Designing a minibinder against a PC4 domain protein

Our target is the transcriptional coactivator p15 (PC4) C-terminal domain-containing protein from Nitrobacteraceae.

Here is the target sequence: MKILSVRRAPPGGSTIAHVDLELVDGAKLYGIRVSRADDGTFRAFGQNSERGRTCSFSPAVVAEIAAATLTELESTGHRNNDRTRS

And here is our 70-residue starting minibinder: SYPLYGADASDADLRRARRAIDETRARGYPDRRVRRGWFFRFGGRPFVLAELVDDEGATLFVVFPLPPPQ

In silico complex, binder last:
Amino acid sequence: MKILSVRRAPPGGSTIAHVDLELVDGAKLYGIRVSRADDGTFRAFGQNSERGRTCSFSPAVVAEIAAATLTELESTGHRNNDRTRS
Amino acid sequence: SYPLYGADASDADLRRARRAIDETRARGYPDRRVRRGWFFRFGGRPFVLAELVDDEGATLFVVFPLPPPQ
Repeated sequence: MKILSVRRAPPGGSTIAHVDLELVDGAKLYGIRVSRADDGTFRAFGQNSERGRTCSFSPAVVAEIAAATLTELESTGHRNNDRTRS
Repeated sequence: SYPLYGADASDADLRRARRAIDETRARGYPDRRVRRGWFFRFGGRPFVLAELVDDEGATLFVVFPLPPPQ
């Protein structure tokens, strides 16, 4: 699995980020919403259609999506000009 | 039957994946049929992705870990 894009969510809600990801070659999922509940558990949601859910992720898949999302957010958040001081 | 993909899968892995997909469809989505499946590894762990469709063509993707062999 690869994170193709990560978009940090505004503060004040349970949503951490929206991600685009590739589960397996040729299976790209866009607009996956990653959230954290008050008890610290993670959830991941596919986009909904008018006919309901478009994805069903088991808890193990949710855990992997959340871990990859957090790693990518840390990488993105650390890309700045701190190195220019030396 | 439906296509089941897996570039790095053994024949045994693909047989396990097909059984797991078929059981998941029958148990949870009896009004849908499997259109395609994929076997893949994620953090070294085997997973499957199943594309399920209903009679009107609406699609649901189901992703879960491959159960251990019995």

All the structures and binding changes here are computed predictions, not laboratory measurements.

We begin with the binder carrying R45W, L60Y, F61S and V63Y, a weaker predicted hit than the starting design, which is the current lead. The mutations put aromatic rings on the binder's second and third strands and remove one at position 61. Neither design docks convincingly, so we have no reliable contacts to compare.

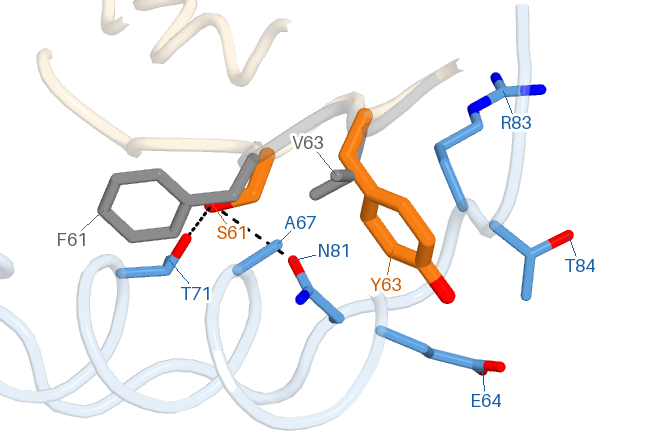
V63Y and F61S near target E64, A67 and T71, with the old binder overlaid on the new pose, old side chains gray, new ones orange and target residues blue. Here and below, any dashes link polar atoms that lie close in one sampled model; the text counts only contacts that most of the models share.

The F40V, F42H and F64L mutant underperforms the current lead in predicted binding. It gives up phenylalanines on the first and third strands, and with them some hydrophobic surface. Its placement is uncertain, so we can't say whether that is the cause.

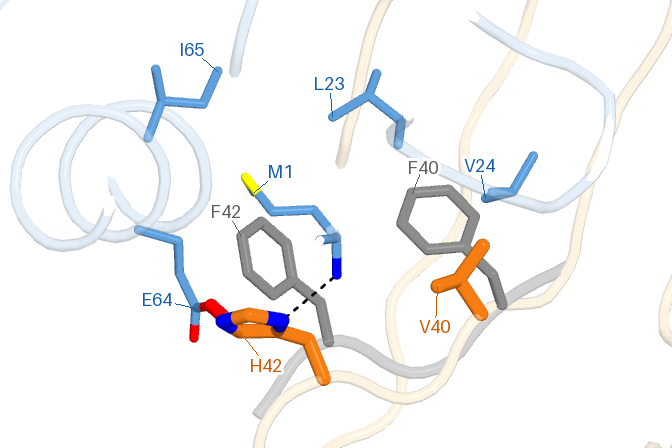
F42H and F40V with target M1, L23, V24, E64 and I65.

Together, F42D, L60Y and V62I appear detrimental to predicted binding. The first strand gains a negative charge and the third gains bulk, but there is still no dependable binding mode to interpret.

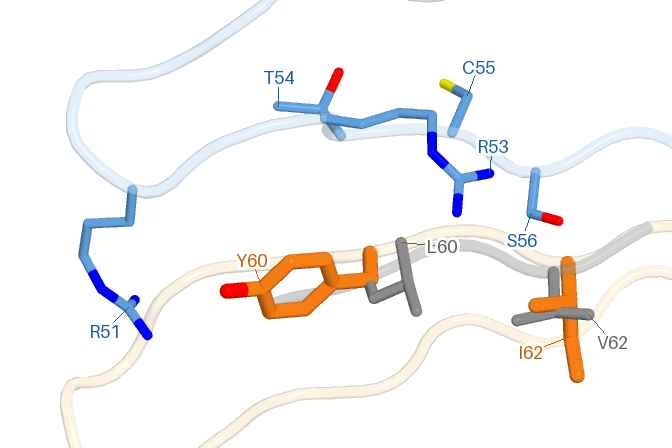
L60Y and V62I beside target R51 and R53 through S56.

Consider F42K, L60N and P68E, which worsen modelled binding. Two greasy strand residues become polar, and a proline near the binder's tail becomes acidic. The docking remains unresolved, and so does the reason.

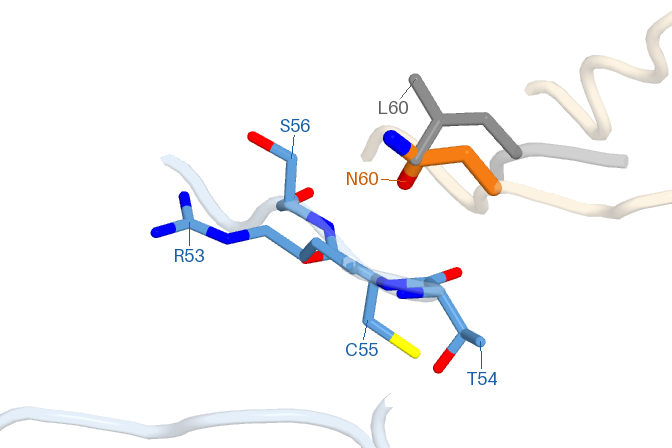
L60N with target R53, T54, C55 and S56.

If you make F40V, F61L and V63R in this binder, predicted binding goes down. Two strand phenylalanines shrink, and a compact valine becomes long and charged. Arginine is costly to bury, but we can't tell where it would sit.

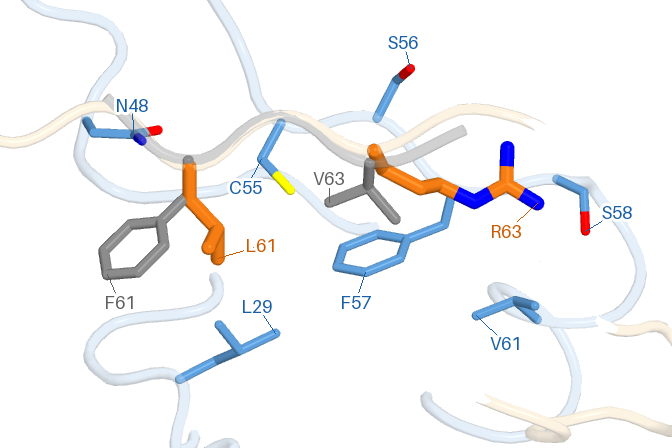
V63R and F61L near target L29, C55, F57 and V61, with the old binder overlaid on the new pose.

The binder with F47W, E56D and F61V is a weaker computed hit than the current lead. A second-strand ring grows, a loop acid shortens and a third-strand ring disappears. Once more, no trustworthy contacts explain the result.

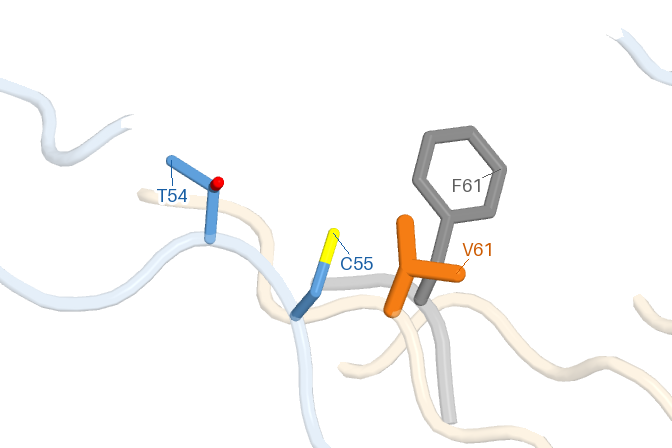
F61V beside target T54 and C55.

The Y29L, W38V and F47Y mutant is predicted to underperform the current lead. Aliphatic side chains replace aromatics in a loop and the first strand, and position 47 gains a hydroxyl. This mutant doesn't settle on a site either, and we keep the starting design.

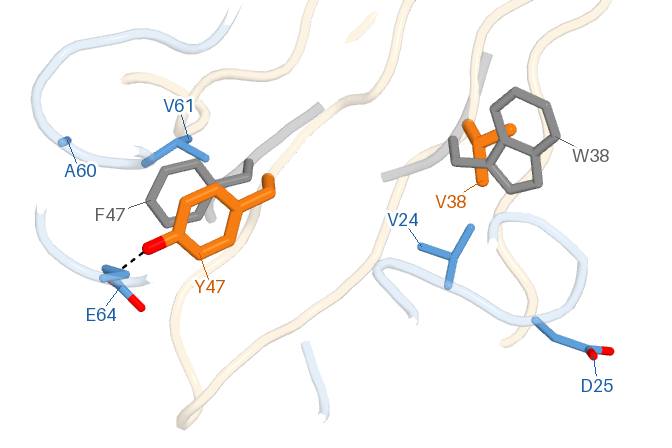
F47Y and W38V with target V24, D25, A60, V61 and E64.

Next come F42H, G43R and F61N, which appear greatly beneficial to predicted binding. Now we have a complex we can read. On the binder's third strand, N61 forms backbone hydrogen bonds with target T54 and S56, as neighbouring strands do in a sheet, and rests against target L29. On the first strand, H42 touches target M1 and E64, hydrogen bonding to the M1 backbone and to E64. In the adjoining loop, R43 makes a salt bridge with that same glutamate, which lies in a target helix.

A hydrogen-bonding ring and a positive charge plausibly suit this acidic spot. We can't single out one mutation, though, and we have already seen F42H without a settled pose. All three go forward in the current lead.

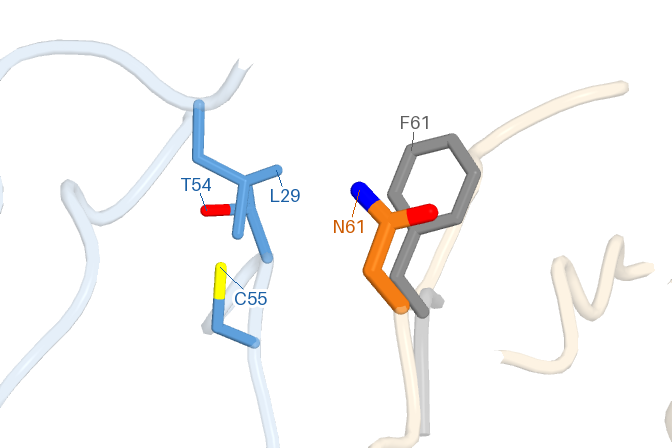
F61N with target L29, T54 and C55.

Consider F40W, T59K and F64V, which sharply worsen predicted binding. In the current lead, F40 lies against target L23 and V24, while the binder's T59 only grazes target R53 and T54, and its F64 only brushes target S58 and V61. The mutant loses its well-defined placement altogether. Tryptophan may be too large for that hydrophobic patch, although the two third-strand changes could also be responsible.

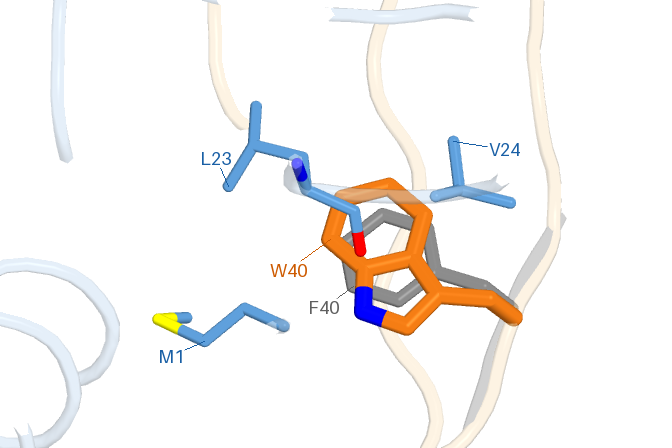
F40W near target M1, L23 and V24, with the mutant overlaid on the earlier design's pose.

If you make Y5R, L49F and P65L, predicted binding goes up. Binder position 5 is in a loop with no lasting target contact before or after. On the second strand, L49 touched target L23, and the larger phenylalanine reaches target A27 as well. On the third, L65 keeps proline's contact with target A60 and adds a backbone hydrogen bond to target S58. Proline has no amide hydrogen to donate, so replacing it may let the strand pairing extend.

Elsewhere, binder F47 now meets target A60, and binder N61 gains contact with target C55 and a hydrogen bond to the backbone of target T54, while binder A58 leaves target R51. This mutant becomes the current lead.

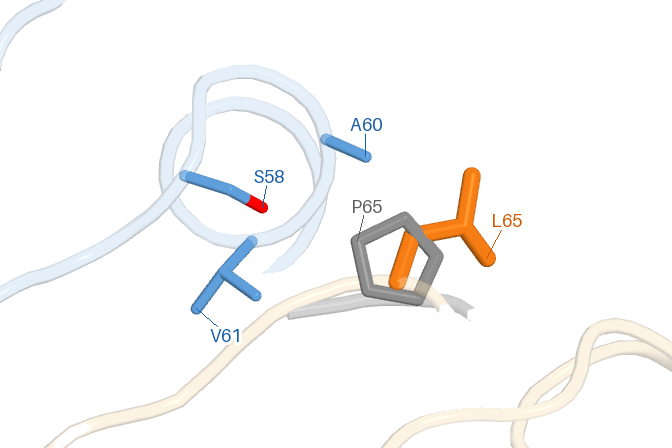
P65L with target S58, A60 and V61.

The binder with H42R, F49L and N61F is a weaker predicted hit than the current lead. R42 looks reasonable, forming a salt bridge with target E64 and a hydrogen bond to the backbone of target M1. But L49 no longer reaches target A27, and F61, while keeping the strand pairing, loses target C55 and the extra hydrogen bond to target T54. The salt bridge from binder D54 to target R51 also goes, as does the bond from binder L65 to target S58. These scattered losses may outweigh the gains.

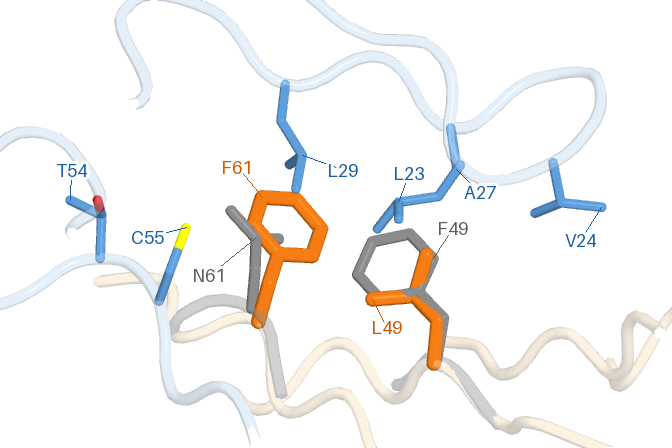
N61F and F49L among target L23, A27, L29, T54 and C55.

The F49L, L60R and N61F mutant underperforms the current lead in modelled binding. Binder L60 lies along target R53, T54 and C55, and arginine keeps those contacts while adding hydrogen bonds to the R53 backbone and to target S56. Yet binder positions 49, 61 and 65 suffer the same losses we just saw. That casts suspicion on the shared pair, F49L and N61F, without separating them.

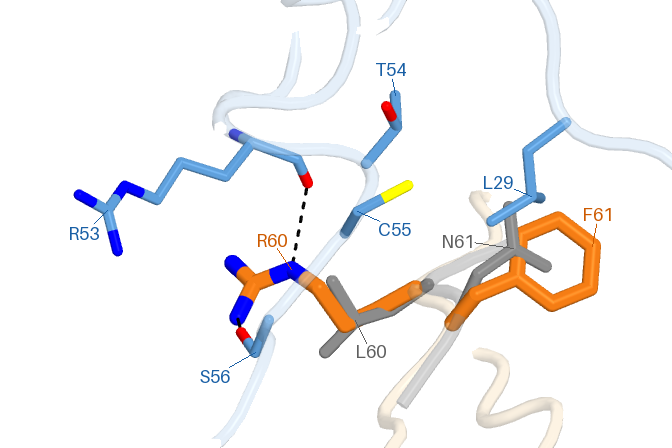
N61F and L60R with target L29 and R53 through S56.

F40L, L60F and L65Y together appear severely detrimental to predicted binding. Each replaces a contacting residue: binder F40 at target V24, binder L60 along target R53 to C55, and binder L65 at target S58 and A60. Afterwards the binder has no reliable docking position. The replacements are largely hydrophobic too, which suggests that shape matters at one or more of these sites.

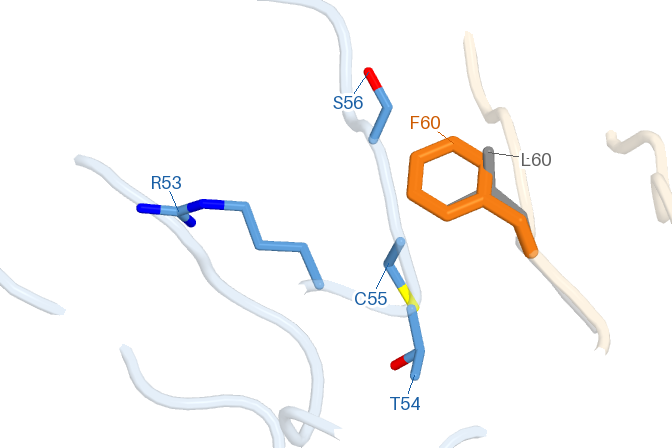
L60F beside target R53, T54, C55 and S56.

Consider F49Y, D54G and V63M, which are expected to worsen binding greatly. Y49 still touches target L23 and A27, but brings a hydroxyl to a nonpolar patch. G54 cannot make aspartate's salt bridge with target R51, and glycine may also loosen the second strand. M63 keeps valine's backbone pairing and its contacts with target L23, F57 and V61, and extends to target L29. Meanwhile binder N61 loses L29, and binder L65 loses its bond to target S58. Perhaps methionine crowds its neighbours, though any of the three could contribute.

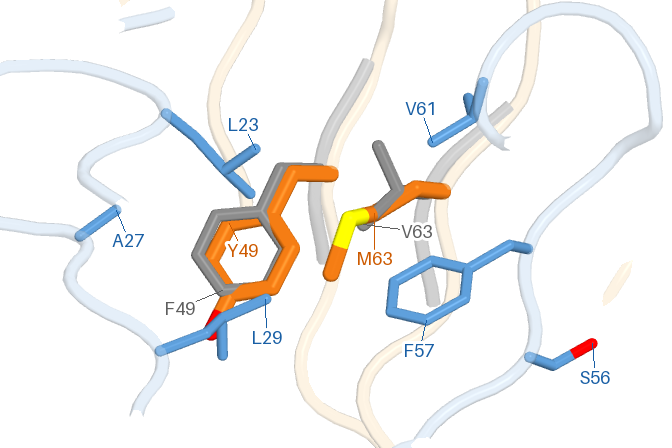
V63M and F49Y among target L23, A27, L29, F57 and V61.

If you make Y29D, G37A, F49V and E56R, computed binding goes up. Binder Y29 only skimmed target S56, and D29 makes no persistent contact; nor does binder position 37, before or after. V49 keeps target L23 but gives up A27. The loop residue E56 had a salt bridge with target R51, and R56 now puts like charges together. Binder N61 also loses target C55 and its extra bond to target T54.

Those changes hardly explain an improvement. The visible gain is at binder W38, which now hydrogen bonds to the backbone of target D25 and lies against target G26. Alanine next door may stiffen the first strand, and valine generally favors strands, but that is inference. All four mutations join the current lead.

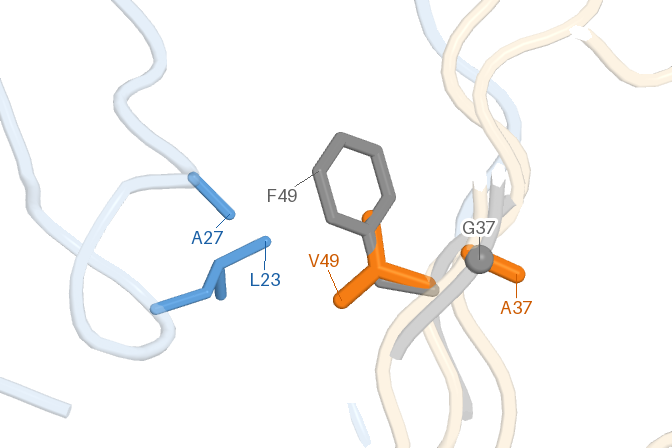
F49V and G37A with target L23 and A27.

The binder with W38L, H42V, A58E and N61Y is a far weaker predicted hit than the current lead. Where W38 spanned target V24 through A27, leucine reaches only V24. V42 still touches target M1 and E64 but lacks histidine's hydrogen bond to the glutamate. E58 sits against target R51, as alanine did, without forming a salt bridge, and binder D54 loses its own bridge to R51. Y61 keeps the backbone pairing but leaves target L29. The cost is plausibly spread over several sites, and we keep none of these mutations.

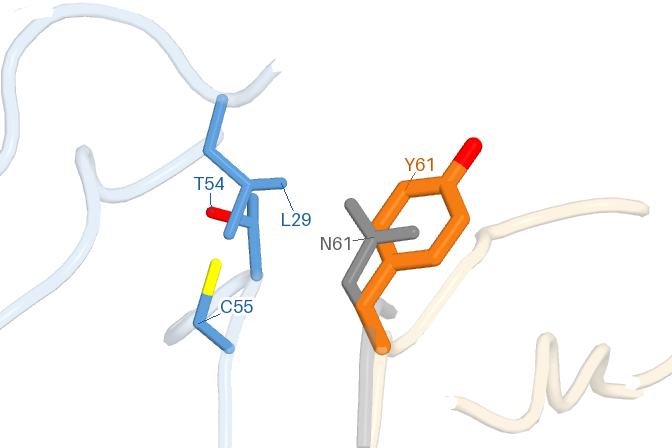
N61Y with target L29, T54 and C55.

So the best design overall carries Y5R, Y29D, G37A, F42H, G43R, L49V, E56R, F61N and P65L, and is predicted to bind far better than the start, with a confidently modelled interface.

Here is its sequence: SYPLRGADASDADLRRARRAIDETRARGDPDRRVRRAWFFRHRGRPFVVAELVDDRGATLNVVFLLPPPQ

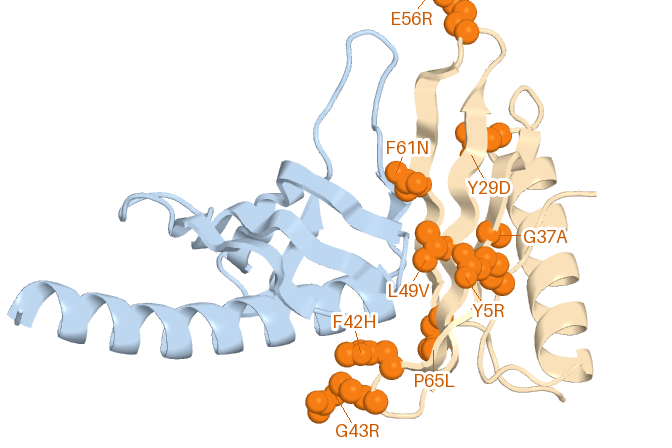
The whole final complex, with the target pale blue, the binder pale orange and side chains that differ from the start as orange spheres.

What does this target want from a binder? The predictions favor a strand that pairs with the target backbone at T54, S56 and S58, here through binder N61 and V63. Along that binder strand they favor leucine at 60, a small polar asparagine at 61, a compact valine at 63 facing target L23, F57 and V61, and leucine in place of proline at 65.

They also favor hydrophobic cover for target L23 through A27, supplied by the binder's aromatic W38 and F40 and a nonpolar residue at 49, while binder F47 covers target A60 and V61. Polar partners complete the interface: binder H42, R43 and R45 around target E64, and the acidic binder D54 opposite target R51.

The predictions argue against aromatic rings at binder positions 60 and 61, longer side chains at 63, shrinking W38, replacing F40 and giving up the D54 salt bridge. Since every mutant changes several residues at once, these are preferences seen in combination, and no one of them is established alone.